# Redesigning a minibinder against a four-helix bundle protein

The target is a four helix bundle protein from the Parcubacteria group.

Target sequence: MIGFVKKLPKNSITERLIPQMVGAGTAVGSNYCEADCAESNKDFIHKMAIANKESKESKHFLRMIVVADPSSASQARSLWKEANELNMIIMTIIKKAKITEANKATRPSKFT

Starting binder: SEREEEIEELRELAEEARKKAERLPEEMIELLEEAGIPVDEDVENGVYFFFEMMAKAAVKMAEKIIEEIEEEEEE

The two are predicted to dock like this:
Amino acid sequence: MIGFVKKLPKNSITERLIPQMVGAGTAVGSNYCEADCAESNKDFIHKMAIANKESKESKHFLRMIVVADPSSASQARSLWKEANELNMIIMTIIKKAKITEANKATRPSKFT
Amino acid sequence: SEREEEIEELRELAEEARKKAERLPEEMIELLEEAGIPVDEDVENGVYFFFEMMAKAAVKMAEKIIEEIEEEEEE
Repeated sequence: MIGFVKKLPKNSITERLIPQMVGAGTAVGSNYCEADCAESNKDFIHKMAIANKESKESKHFLRMIVVADPSSASQARSLWKEANELNMIIMTIIKKAKITEANKATRPSKFT
Repeated sequence: SEREEEIEELRELAEEARKKAERLPEEMIELLEEAGIPVDEDVENGVYFFFEMMAKAAVKMAEKIIEEIEEEEEE
């Protein structure tokens, strides 16, 4: 029992994780639902990148879960692998979107 | 053609992202529950909401890129 006095409470993991996930999802969902004006493509790409970065940071919480319950290590590693694969796929789509957006910005300008 | 290959790649990436994002919330909640970490309605809703938004956004972003590629072909 004394050894648990220095460990983080289990609910503190979700208290930090969920606001980050909801915040990132809200930013992405807000832009997705409006689906919209010229500035929205750049903002949508930006918010998607932020959400993907926060998903990468949430994988740190998988290590905290294993510290709290070592018997979950196999499940946490499997989840971490799948989450990492999702991050990589989304990053690839984000990179392609940035290239497409940059190509639009190279349209010829008018001389005066 | 390179453009057709890129369109096919984007569709595959979006579909794979969608499939993974649909499965991950259940796996994460299962892990939390087995670890003895409380899963209330706010935790469950937050986890599902995030992955749903990521999946939808990935699909939408891929679709917009494909539209841009197809518009360039018409020129």

Every structure and binding effect here is a model prediction, not an experimental finding.

## Round 1

Q: How does A21L + L31M + E34Y + A35M affect the binder's predicted affinity?

A: It falls sharply, so the starting design stays. Y34 gains a hydrogen bond to the backbone of target S71, and M35 moves from target D69 to I65. But binder positions 31, 32 and 37 all lose target I65, and L21 finds no lasting partner. Disrupting that hydrophobic cluster may outweigh the gains.

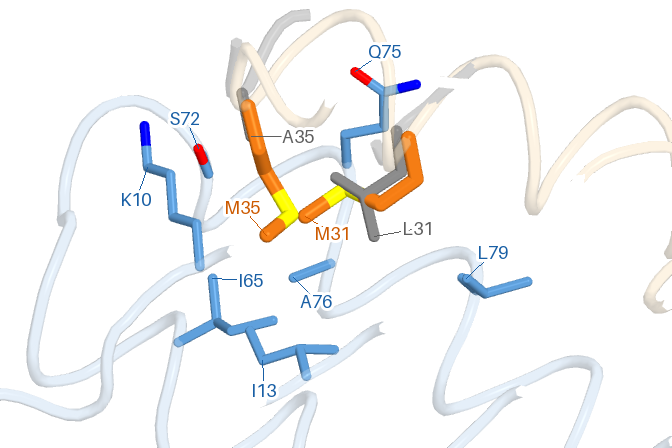
L31M and A35M near target K10, I65 and L79, with old side chains gray, new ones orange and target residues blue. These views use one predicted model apiece and draw its polar contacts as dashes; the description keeps to bonds found in a majority of the models.

## Round 2

Q: Is E9F + F49N + F50L + A57G predicted to bind more strongly or more weakly than the starting design?

A: More strongly, and all four changes carry forward. On the binder's first helix, F9 trades a salt bridge with target K96 for packing against K96 and T92. On the second, N49 hydrogen-bonds to the backbone of target G25, L50 adds a contact with that glycine, and G57 pulls back from target F44 and M48. Smaller side chains may let this helix sit closer, though no single change can take the credit.

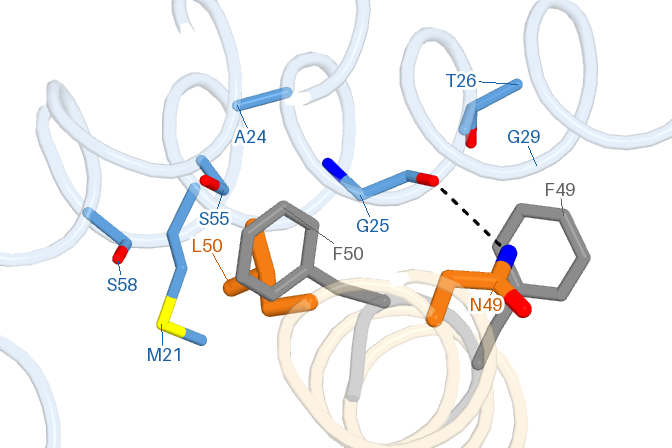
F50L and F49N beside target M21, A24, G25 and S55.

## Round 3

Q: Does E6V + N49Y + G57N + E68D hurt or help predicted binding?

A: It hurts badly, and the variant is dropped. No reliable bound structure emerges, so only the old contacts offer clues. Valine cannot keep binder E6's salt bridge to target K96, and the shorter D68 may not reach target K104. Y49 and N57 also add bulk where small residues faced the target.

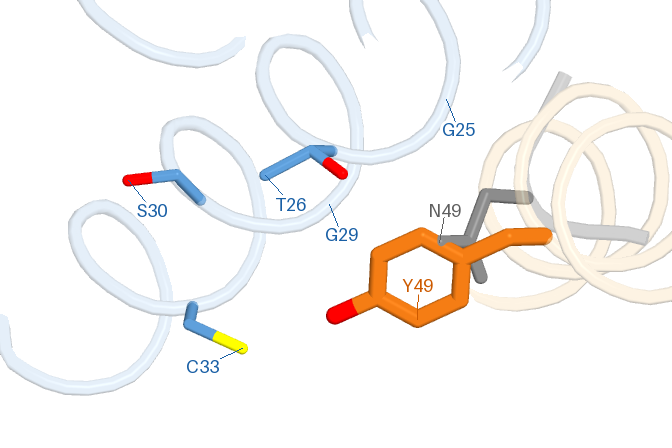
N49Y near target G25, T26 and G29.

## Round 4

Q: What does E6K + F51Y + M54F + K56A do to predicted affinity?

A: Affinity decreases, so the round 2 design stays. K6 gives up the salt bridge to target K96, and A56 largely lets go of target Y32. Y51 shifts from target A83 to L86. F54 keeps methionine's partners, including target A51, N52 and I90, so its ring buys no new ones.

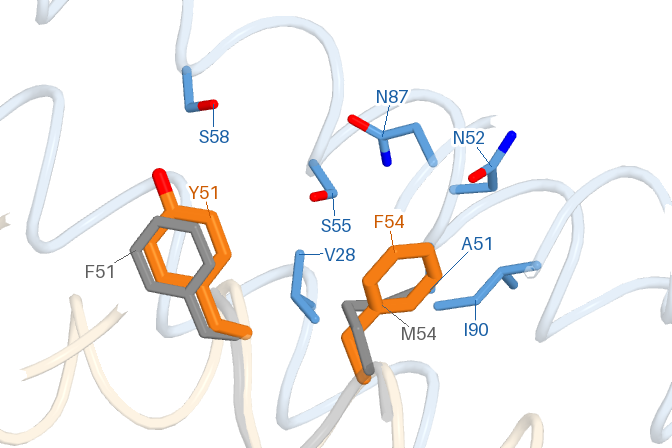
M54F and F51Y among target V28, A51, N52 and I90.

## Round 5

Q: Which better describes E27H + L31M + L32I + N49D: a stronger predicted binder than the best design so far, or a weaker one?

A: A much weaker one, and it is set aside. H27, M31 and I32 all gain packing, variously with target L79, I65 and M21. However, D49 loses the hydrogen bond to target G25, plausibly because aspartate lacks asparagine's donor group. Binder K20 also loses its salt bridge to target E82.

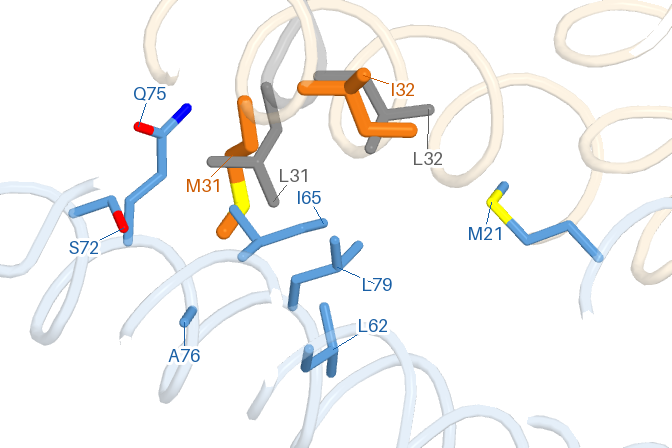
L31M and L32I around target M21, I65 and L79.

## Round 6

Q: Is G46A + K64R + I65V expected to hurt or help binding?

A: It helps, and this becomes the best design so far. All three changes lie on the binder's second helix. A46 reaches target M21 with its new methyl group, and alanine generally stabilizes helices better than glycine. R64 keeps lysine's contact with target F44, while V65 holds target A97 and exchanges K96 for T100. Together they may refine the fit.

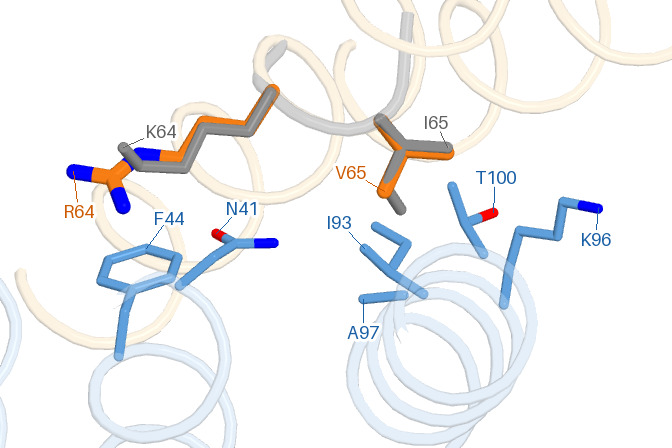
I65V and K64R near target F44, A97 and T100.

## Round 7

Q: What is the predicted effect of P25F + M53L + M54L + I69Y on affinity?

A: Affinity increases, and the changes are kept. L53 retains target Y32, and L54 retains target A51, N52 and I90, though both touch less than the methionines did. F25 stays clear of the target, and Y69 only grazes it. Elsewhere, binder L24 gains target A83 and L86, and binder K60 hydrogen-bonds to Y32. The benefit may come from how the helices settle, since the changed side chains' own contacts do not explain it.

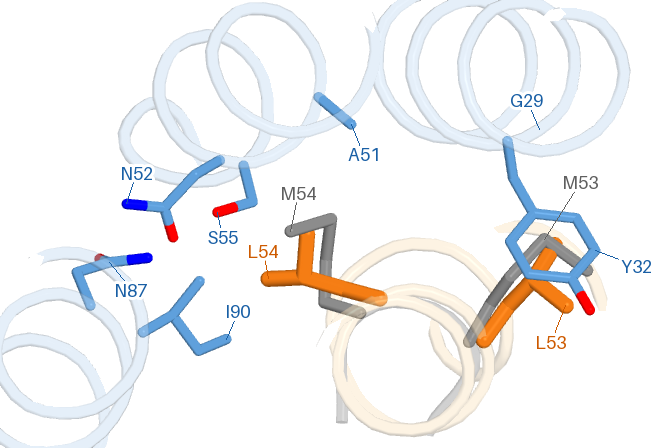
M54L and M53L facing target Y32, A51, N52 and I90.

## Round 8

Q: Does F9L + Y69E + E75Y make a stronger or a weaker predicted binder?

A: Neither; it comes out about equal, so the round 7 design stays. L9 loses phenylalanine's contact with target K96, while E69 gains a hydrogen bond to target T100. Position 75, at the binder's tip, stays unengaged. These edge effects may be small or may cancel.

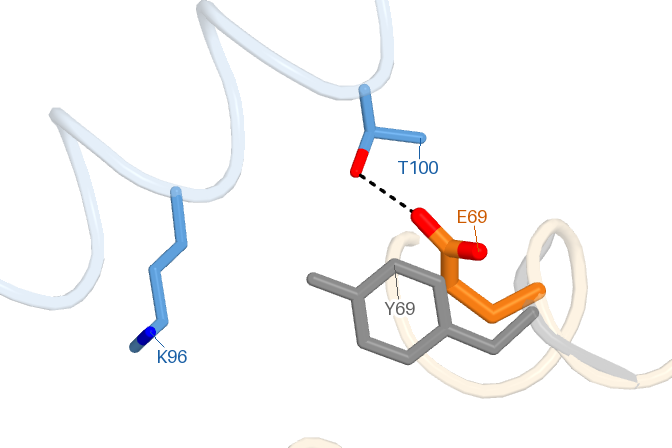
Y69E beside target K96 and T100.

## Round 9

Q: Does L24Y + F51D + L54Y + R64T hurt or help binding in the model?

A: It hurts greatly and is discarded, with no dependable complex predicted. Binder L24 lay against target L79, A83 and L86, and binder L54 against target A51 and I90, so tyrosines may crowd both sites. D51 puts a charge where a ring met target S58, and T64 is probably too short for arginine's hydrogen bond to target N41.

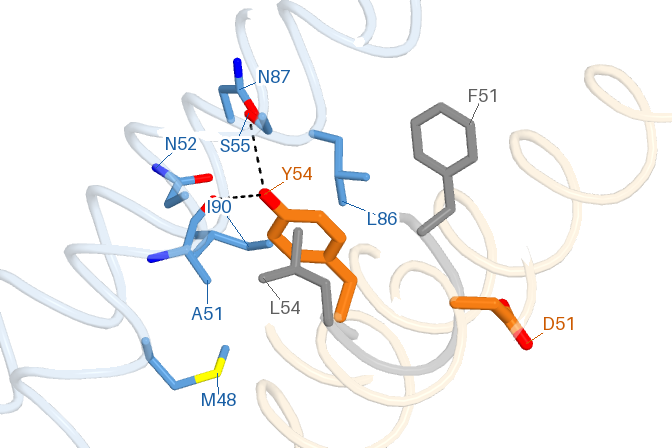
L54Y and F51D near target A51, N52, L86 and I90.

## Round 10

Q: How does predicted affinity respond to A35V + D42E + M61I?

A: There is no discernible effect, and the changes are not kept. V35 picks up target I65 as binder L32 and I37 lose it, and E42 reaches target V22. I61 holds target F44, I45, M48 and I93 but misses I94 and A97. This hydrophobic patch seems to tolerate a branched residue, unless the gains mask a cost.

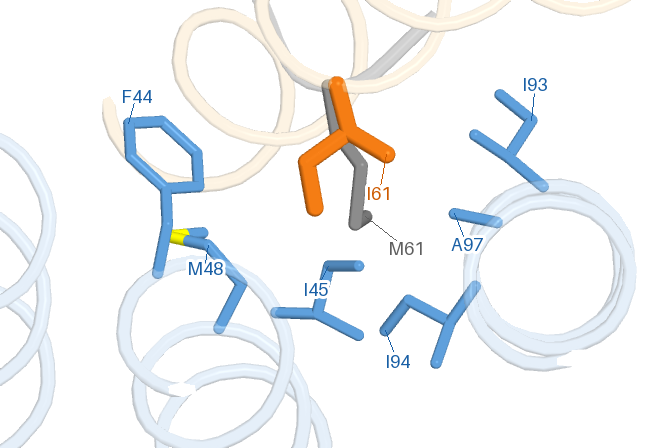
M61I among target F44, I45, M48 and I93.

## Round 11

Q: Is L32V + D42V + F51N + E75W expected to be a stronger binder than the best design so far, or a weaker one?

A: A weaker one, so it is dropped. The shorter V32 keeps target M21 but loses I65, and N51 gives up the ring's contact with target S58. V42 gains target V22 and W75 gains target K110, but these outlying contacts apparently cannot make up for thinner hydrophobic packing.

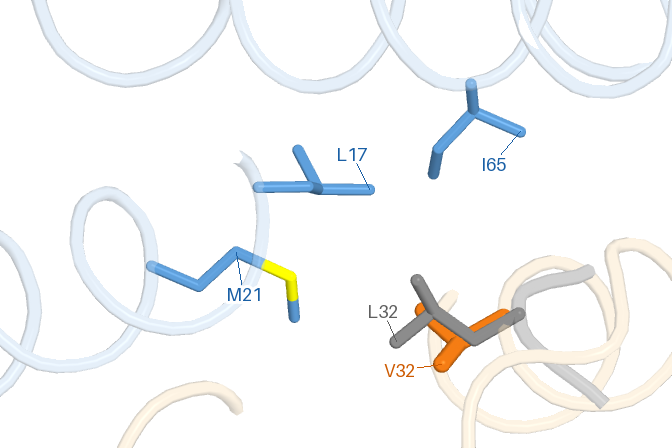
L32V near target L17, M21 and I65.

## Round 12

Q: Is predicted binding hurt or helped by A17F + R23T + L50I + L53R?

A: It is hurt severely, and the round 7 design stays. F17 gains packing against target L86, I89 and I90, but binder K20 loses I89, and T23 gives up the salt bridge to target E82. I50 keeps target G25 while trading A24 and F61 for S58, and R53 still meets target Y32. The added bulk and branching may unseat neighboring residues.

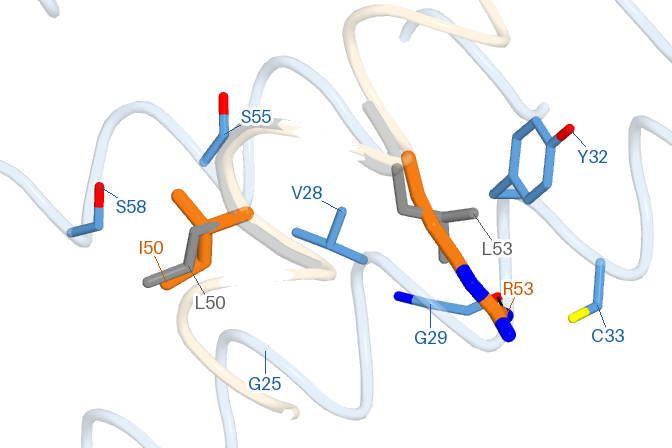
L50I and L53R near target G25, Y32 and S58.

## Round 13

Q: What effect is K20R + L54G + Y69G predicted to have on affinity?

A: Affinity decreases, and nothing carries forward. R20 keeps the salt bridge to target E85 but loses E82 and L86. G54 has no side chain to fill leucine's place against target A51, N52 and I90, probably leaving a gap. G69 gives up little directly, but neighboring binder E68 loses its packing against target T100 and K104.

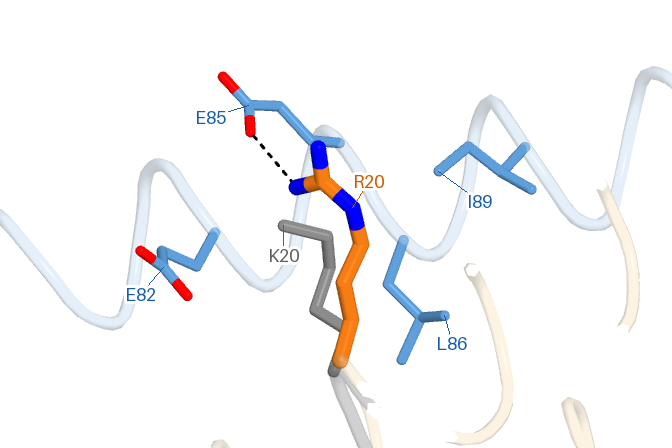
K20R beside target E82, E85, L86 and I89.

## Round 14

Q: Would K20Y + R23M + L53V + G57E bind more strongly or more weakly, according to the model?

A: Far more weakly, with no trustworthy binding arrangement, so it is set aside. Y20 and M23 remove the positive charges that paired with target E82 and E85. V53 shortens the side chain facing target Y32, and E57 puts a charge near target F44 and M48. Any of these could contribute.

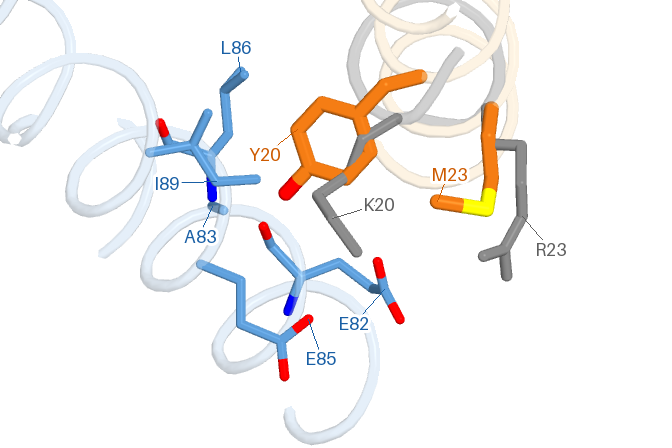
K20Y and R23M, laid onto the earlier design's pose, near target E82, E85 and L86.

## Round 15

Q: Is E27D + E34K + V47A predicted to hurt or help binding?

A: Neither, so the best design so far is unchanged. K34 forms a salt bridge with target D69 and a hydrogen bond to target S71. Binder D27 and L31 draw away from target L79 as binder M28 picks it up, and A47, like valine, only brushes target M21. Exposed polar contacts compete with water, which may limit their value.

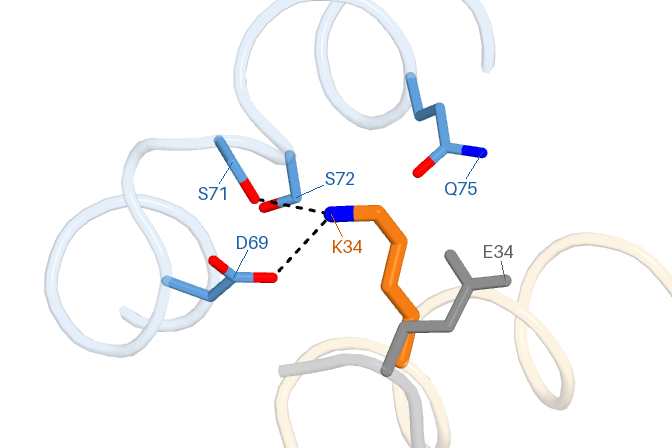
E34K near target D69, S71 and Q75.

## Round 16

Q: How does L10G + E16D + K56R + R64N change predicted affinity?

A: It lowers it, and the variant is dropped. G10 loses target K96, D16 retreats from target I89, and N64 loses both the hydrogen bond to target N41 and the contact with F44. R56 rests more fully against target Y32, which apparently cannot offset the shortened side chains.

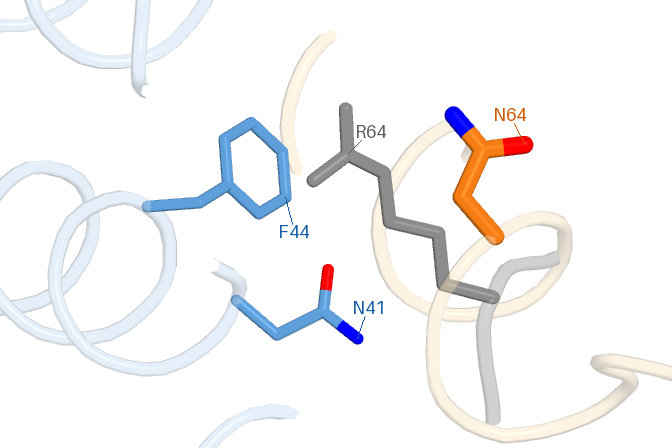
R64N beside target N41 and F44.

## The best design overall

The round 7 design finishes on top, with a confidently modelled interface and predicted binding far stronger than at the start. It combines E9F + F49N + F50L + A57G, G46A + K64R + I65V and P25F + M53L + M54L + I69Y.

Final binder: SEREEEIEFLRELAEEARKKAERLFEEMIELLEEAGIPVDEDVENAVYNLFELLAKGAVKMAERVIEEYEEEEEE

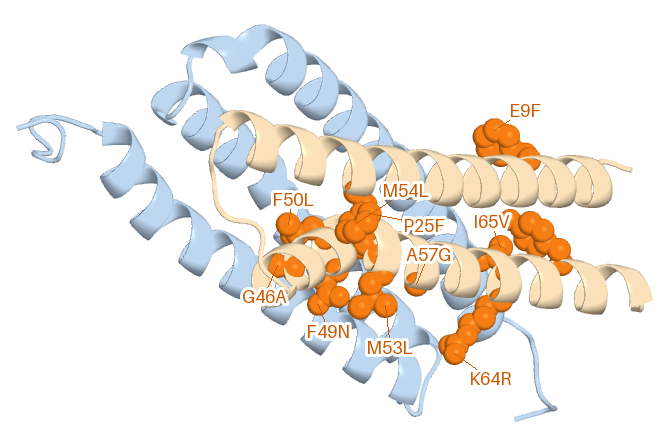
The final complex, with the target pale blue, the binder pale orange and side chains that differ from the start as orange spheres.

## What this target wants

The predictions favor two helices lined with medium-sized hydrophobic side chains. On the first, binder L13 covers target I89 and I93, L24 covers target L79 and L86, and L31 and L32 join loop residue I37 around target I65. On the second, binder L50 meets target A24 and G25, L53 meets target Y32, and L54 meets target A51 and I90. Methionine, or perhaps isoleucine, suits binder position 61 against target F44, I45 and M48.

Around this core, the favored polar partners are binder K20 and R23 for the target's E82 and E85 patch, N49 as a donor to target G25, K60 for target Y32 and D36, R64 for target N41, and E68 for target K104.

Because changes came in groups, the cautions are inferences. The predictions argue against rings or glycine at binder position 54, larger polar residues at 57, methionine at 31, replacing F51 or N49, and removing the positive charges at 20, 23 and 64. New contacts at the edge appear to offer little when they come at the expense of the core.